# Pairing with PqqD: an edge, a greasy groove and a few acids

Some binding sites ask for one thing. This one asks for three: a strand edge whose backbone can pair with another strand, greasy surfaces on both helices and sheet, and acidic side chains scattered among them. A binder has to cover the grease, satisfy the backbone and avoid stranding a charge where it has no partner.

The target is coenzyme PQQ synthesis protein D (PqqD) from Microbacterium sp. 8M, possibly one domain of it. Everything below, structures and outcomes alike, is computed, not measured at the bench.

Target sequence: MAWTESTTVRRVASIRSGTVDEELILFSIETGVSHALAGTGIWIWNAIGTRARVGDVIRRATEEFGVPRDVCAPDIVAAMASLEELGLIAQDGAASRS

Starting binder sequence: QLGYMEIYKIENDEITPVPVHIFNWGPDGALDEEEVERAIAESRERRRELREEILAVVRRLRAEALQ

Folding the sequences together gives this model.
């Protein structure tokens, strides 16, 4: 599915989190399934917070890591699409409003 | 921090990989392929070492969510 910089994403409300070493553990109340994130995925999860525009997350990455927007935008969008497929985040106004 | 994202699925006390996403950027600048490969290998080894701790956190989160 196509994403735009105007898209707003949010953490799914039923996700609970904890940490082990340098990994973030995410438990879904709705499914009983958990996932572990490592690396830059943790940064992206934190940058989303409760809710964020995709374009704002991309901008923060350019500012924090000193990389061109054209370099990080496709990577961030692909990472977010993966998180959405796993039910960890959702687009506002897509399949379900919350 | 490294320019990659790893995801592992944890279900029924099984930990299985989900595809890794590789970035050419990260907190300390660009990493070459060998550095990323080494980081991923170290992450896999650490996951094996921390398996019981990971499962304990999952059980705690589940228990807290049901309270």

## The starting interface

Binder strand 1 pairs with the target's edge: E6, Y8 and I10 bond backbone to backbone with target A38, A36 and S34. I7 reaches target H35, L37 and L86. In the loop, W25 covers a broad patch including target F65 and C72, and bonds to D75. The binder's helix lays L50, I54, V57 and L61 along the target's sheet. This design is the first reference.

## Strand edge and helix face

The first mutant carries E to D at position 11, I to R at position 54 and V to I at position 58. Here is the call: predicted binding is down. On the strand, D11 loses the touch E11 had with target V33. On the helix, R54 trades target V20 for I25, while I58 keeps S34 and adds I25. A charge replacing a greasy side chain at 54 may be the cost, though the three changes are not separated.

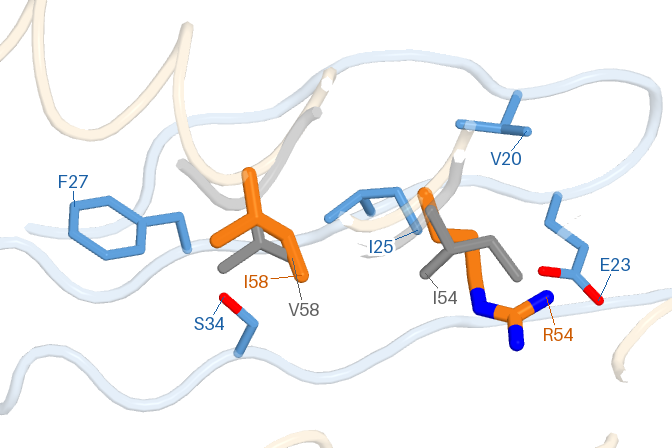
I54R and V58I beside target V20, E23, I25, F27 and S34, with the old side chains gray, the new ones orange and the target blue. In every panel, a dashed line is a polar contact in that particular model; some don't hold up in repeat predictions, and the text doesn't count them.

Next come I to T at position 7, I to A at position 10 and F to L at position 23, and the predicted consequence is that binding worsens greatly. T7 keeps only target L86. A10 still pairs with S34 through its backbone, but its side chain no longer rests on I25 or S34. In the loop, L23 holds T40 and D75 but loses I44 and A79. The strand has probably given up too much greasy surface, although the loop change came along too.

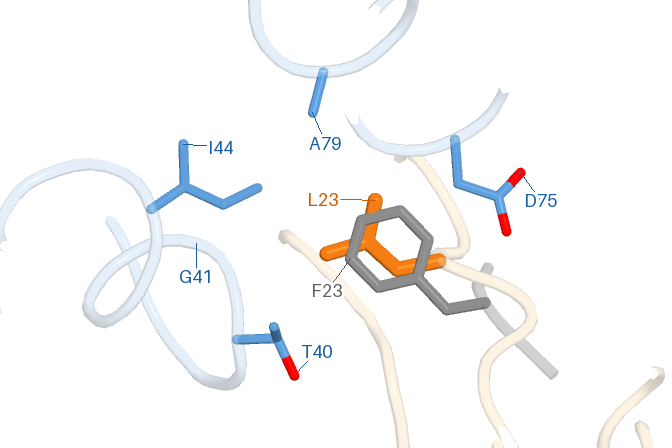
F23L beside target T40, G41, I44, D75 and A79.

It is through G to K at position 3, E to D at position 6 and L to A at position 61 that the binder is modified now, and its predicted affinity for the target falls. K3, in the loop, gains contact with target F65, and D6 preserves the backbone pairing with A38. On the helix, L61 had covered R16, S17, G18, I25 and F27; A61 reaches only F27. That uncovered sheet is a likely reason, but not an isolated one.

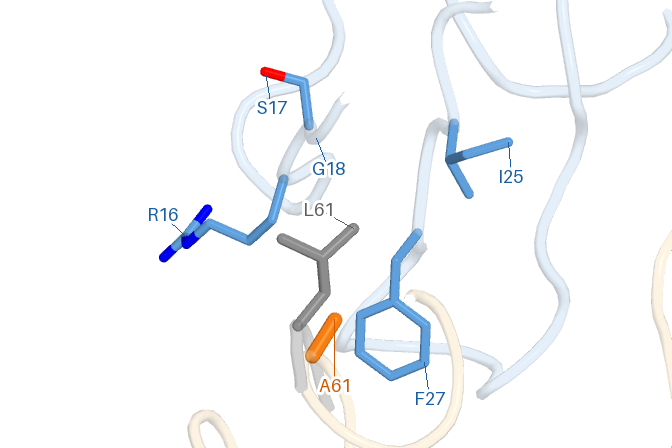
L61A beside target R16, S17, G18, I25 and F27.

## Aromatic loop, strand and helix

With F to Y at position 23, W to Y at position 25 and L to T at position 61, the association with the target is predicted to deteriorate sharply. Y23 keeps only D75 of its four contacts. Y25 retains the bond to D75 and adds one to the backbone of V71, yet leaves T40, A61, F65 and I76. T61, on the helix, loses G18 and I25. Tyrosine's smaller ring system plausibly covers less than tryptophan's, but the helix change may contribute as well.

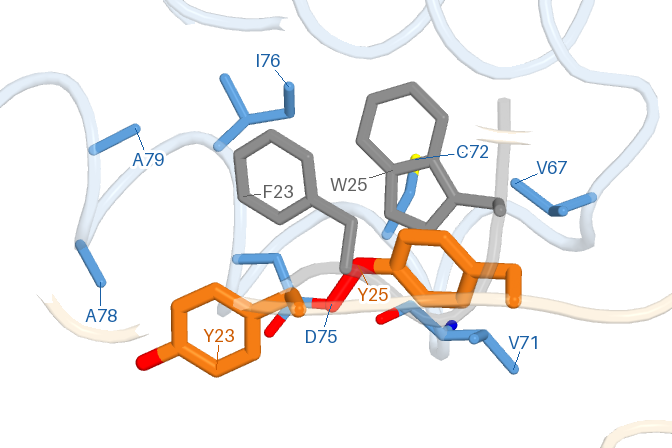
W25Y and F23Y beside target V67, V71, C72, D75, I76, A78 and A79.

Now I to Q at position 7, L to A at position 50 and R to F at position 62. Here is the call: predicted binding is down. On the strand, Q7 gives up H35, L37 and L86 for a hydrogen bond to target S82. On the helix, A50 only grazes V20 and D21, where L50 sat firmly, while F62 stays against F27. Swapping grease for a polar amide at position 7 probably hurts, as may the shortened side chain at 50.

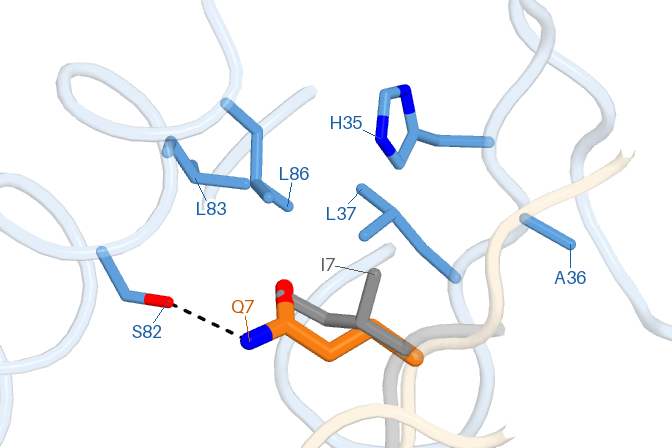
I7Q beside target H35, A36, L37, S82, L83 and L86.

E to I at position 6, I to S at position 10 and G to V at position 26 make up the following mutant, and binding is predicted to worsen by a large margin. I6 keeps its backbone pairing with target A38. S10 keeps its pairing with S34 and adds a second backbone bond there, but its side chain abandons I25. V26, in the loop, merely brushes V67, as G26 brushed F65. Small, polar serine is a plausible weak point, since backbone bonding survives.

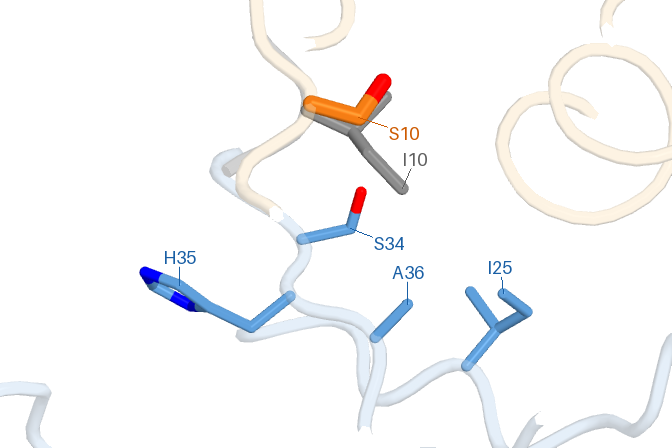
I10S beside target I25, S34, H35 and A36.

Y to F at position 4, I to D at position 10 and V to T at position 57 modify the reference next, and its predicted affinity falls steeply. F4 loses G39 and its backbone pairing with target T40. D10 has no lasting contact, and the neighboring pairings of E6 and Y8 vanish too. T57, on the helix, keeps all of V57's contacts. A charged side chain in a greasy position may have loosened the strand, though F4 could share the blame.

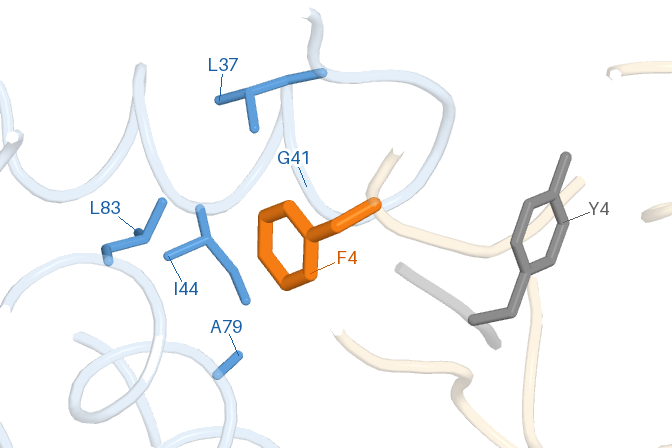
Y4F beside target L37, G41, I44, A79 and L83, with the old binder laid onto the new pose.

With K to S at position 9, I to N at position 10 and E to F at position 11, three neighbors on strand 1, the association is predicted to deteriorate badly. S9 and N10 only skim target H35, and N10 loses the backbone pairing with S34. F11 spreads over I25, S34, H35 and A36, ground partly held by I10 before. Polar asparagine is a poor stand-in for a greasy side chain here, and the new aromatic contacts apparently do not compensate.

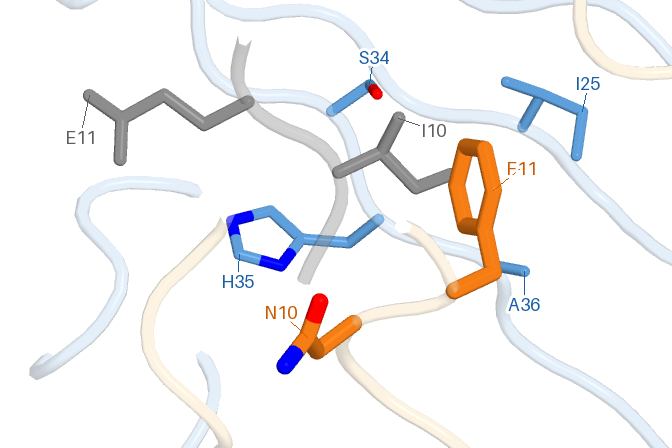
I10N and E11F beside target I25, S34, H35 and A36, with the old binder laid onto the new pose.

## The loop beside D75

The next mutant has H to N at position 21, F to I at position 23 and V to E at position 57. Here is the call: predicted binding is up. In the loop, N21 grazes target A78 much as H21 did, and I23 keeps T40 and D75 while releasing I44 and A79. On the helix, E57 keeps V20 and I25 but not G18. Elsewhere, Y4 gains A38, I10 gains H35 and R47 gains E23. These modest shifts do not clearly explain the gain. All three replacements carry forward into the new reference.

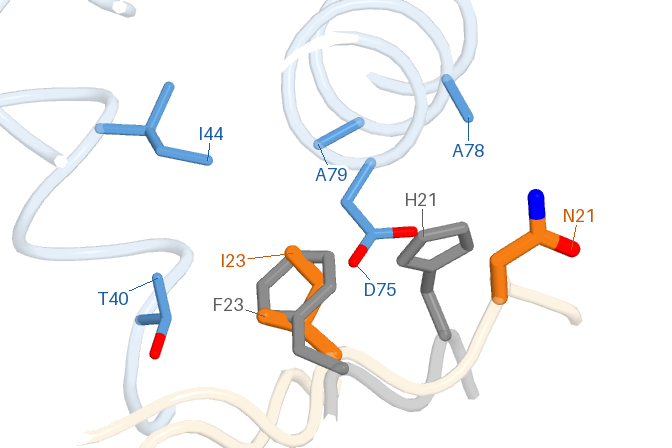
F23I and H21N beside target T40, I44, D75, A78 and A79.

Against that reference come E to N at position 6, K to P at position 9 and G to A at position 29, and binding is predicted to worsen greatly. N6 still pairs with target A38. P9 keeps H35 but drops V33, and A29 loses a faint touch on F65. I10 also loses H35, and V18 loses L86. Proline is rigid and has no backbone NH to offer, which may well disturb a pairing strand.

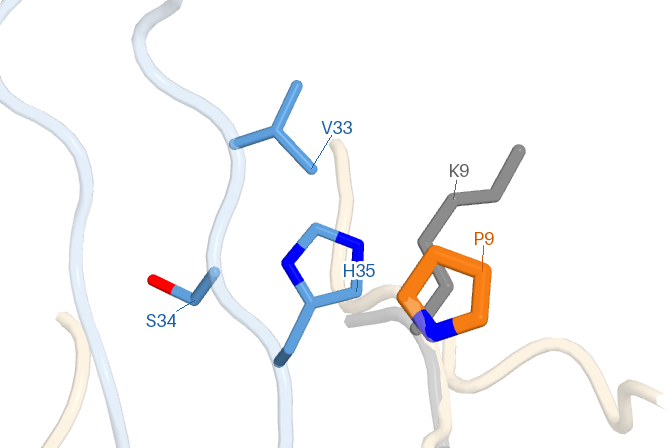
K9P beside target V33, S34 and H35.

It is through V to A at position 18, I to L at position 23 and E to R at position 53 that the binder changes next, and its predicted affinity falls. A18 is too small to keep V18's contact with target L86. L23 holds the same T40 and D75 as I23. On the helix, R53 gains V20 and a salt bridge with D21, but R46 loses its own bridge to D21, and W25 loses its bond to D75. The new charge pair therefore looks more like an exchange than a gain.

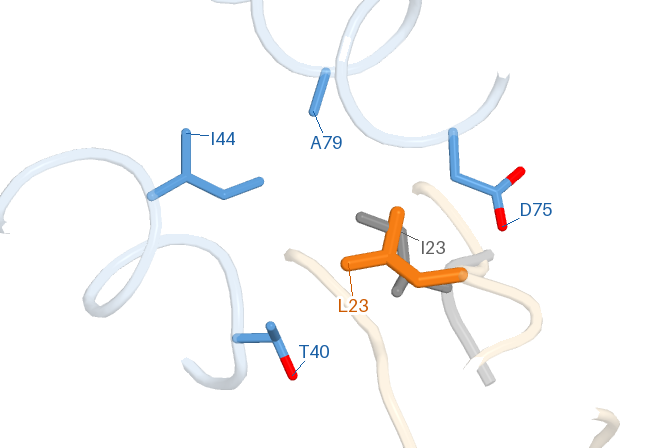
I23L beside target T40, I44, D75 and A79.

With Y to F at position 8, G to V at position 29 and E to M at position 53, the association is predicted to deteriorate. F8 keeps its backbone pairing with target A36, V29 loses the loop's light touch on F65, and M53 settles against V20 on the helix. Y4 loses A38 and G39. The contacts offer no clear culprit.

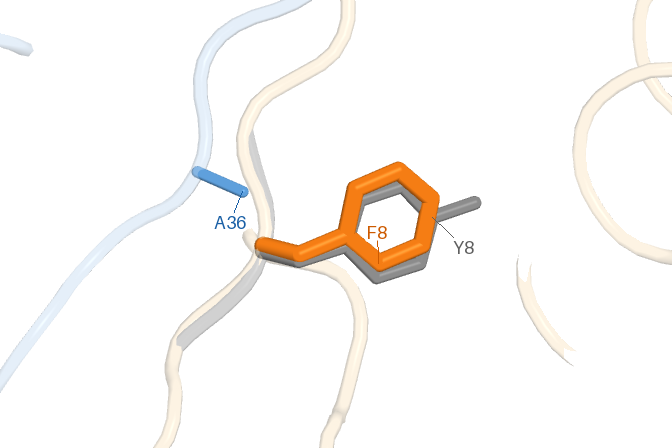
Y8F beside target A36.

## Helix residues near D21 and E23

Consider I to V at position 10, R to T at position 47 and E to K at position 53. Here is the call: predicted binding is up. On the strand, V10 keeps every contact of I10: the pairing with S34, and the side chain against S34 and H35. On the helix, T47 replaces a salt bridge to target E23 with a hydrogen bond, and K53 rests on V20. R46 lets go of D21, while N21's side chain gains bonds to the backbone of D75 and A79. Those new bonds may help, but the trio is untested in parts. All three replacements join the reference.

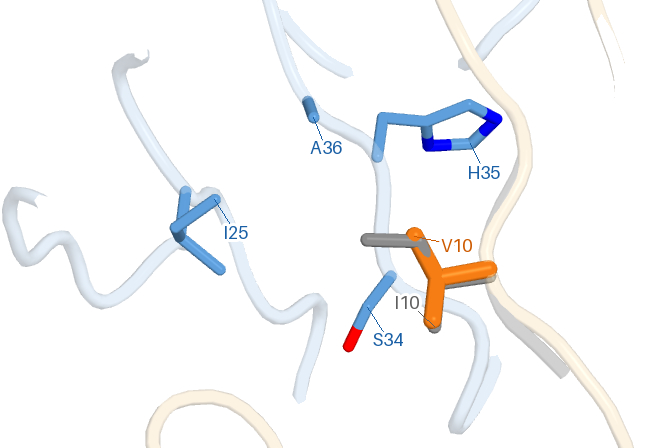
I10V beside target I25, S34, H35 and A36.

V to I at position 10, W to D at position 25 and V to A at position 58 follow, and binding is predicted to worsen. I10 keeps V10's contacts and adds target A36. D25 touches nothing steadily, so the whole loop patch and the bond to D75 are gone. A58 only skims S34, and N21 loses its backbone bonds. Replacing a large aromatic with an acid near target D75 is the likeliest cause, though not a proven one.

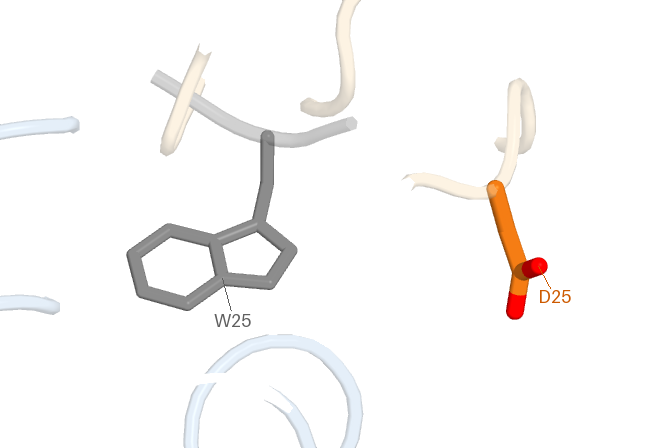
W25D with the old binder laid onto the new pose, where no target residue is close enough to be drawn.

It is through Y to F at position 4, P to A at position 27 and R to E at position 46 that the reference is altered now, and its predicted affinity falls. F4 keeps its backbone bonds with target T40 and its place by G39, but leaves A38. A27 loses F65. E46, on the helix, comes near E23, acid beside acid, which is unlikely to help. N21's two bonds also disappear.

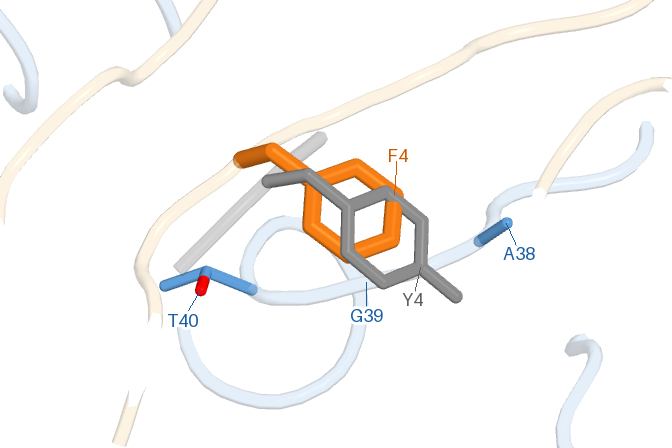
Y4F beside target A38, G39 and T40.

With V to Y at position 10, P to V at position 27 and K to V at position 53, the association is predicted to deteriorate strongly. Y10 keeps the pairing with S34 and adds target A36. V27 loses F65, and V53 still rests on V20. N21 again loses its bonds to D75 and A79. Tyrosine's bulk may fit poorly on this strand, but the other two changes leave that open.

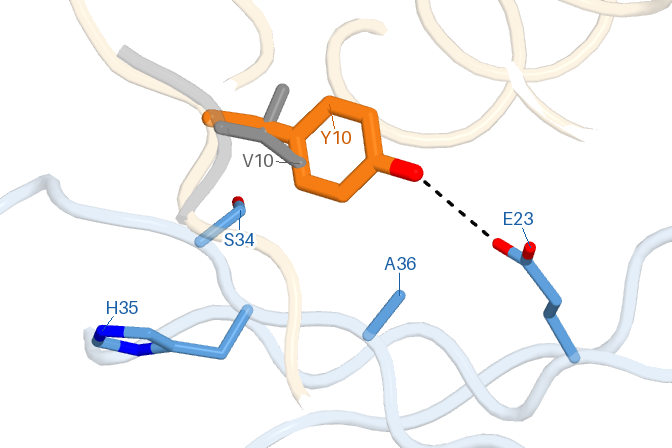
V10Y beside target E23, S34, H35 and A36.

The best design overall is therefore the reference carrying H21N, F23I, V57E, I10V, R47T and E53K, predicted to bind far better than the start.

Best binder sequence: QLGYMEIYKVENDEITPVPVNIINWGPDGALDEEEVERAIAESRERTRELREKILAEVRRLRAEALQ

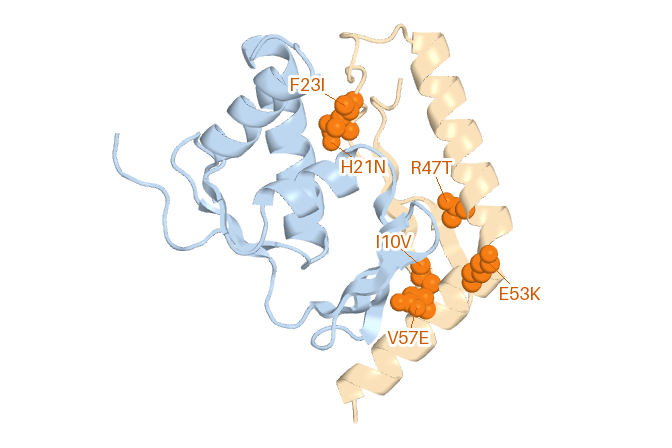
The whole final complex, target pale blue and binder pale orange, with the side chains that differ from the start as orange spheres.

## What this target wants from a binder

The predictions favor a strand that both pairs with the target's edge and covers it with grease. Position 10 suits a branched aliphatic: valine and isoleucine keep the contacts, while mutants with alanine, serine, asparagine, aspartate or tyrosine there all fare much worse. Position 7 also appears to want a greasy side chain, since threonine and glutamine both accompany losses. Backbone pairing alone does not rescue a design.

In the loop, the broad tryptophan at 25 looks valuable against the patch around F65 and C72, with D75 as its polar partner. Isoleucine at 23 and asparagine at 21 belong to the best design, but their separate worth is unknown. Proline at 27 seems worth keeping for its contact with F65.

On the helix, leucine at 61 covers the sheet better than alanine or threonine. Leucine at 50 and isoleucine at 54 also look sensible to leave greasy. Near D21 and E23, lysine at 53 and threonine at 47 arrive with a gain, yet arginine at 53 does not, so positive charge is no guarantee.

What to avoid is an acid in place of the tryptophan, polar or charged side chains at position 10, and proline in the pairing strand. Because the changes always came in threes, each of these is a lean, not a verdict, and only an experiment could show whether the design binds.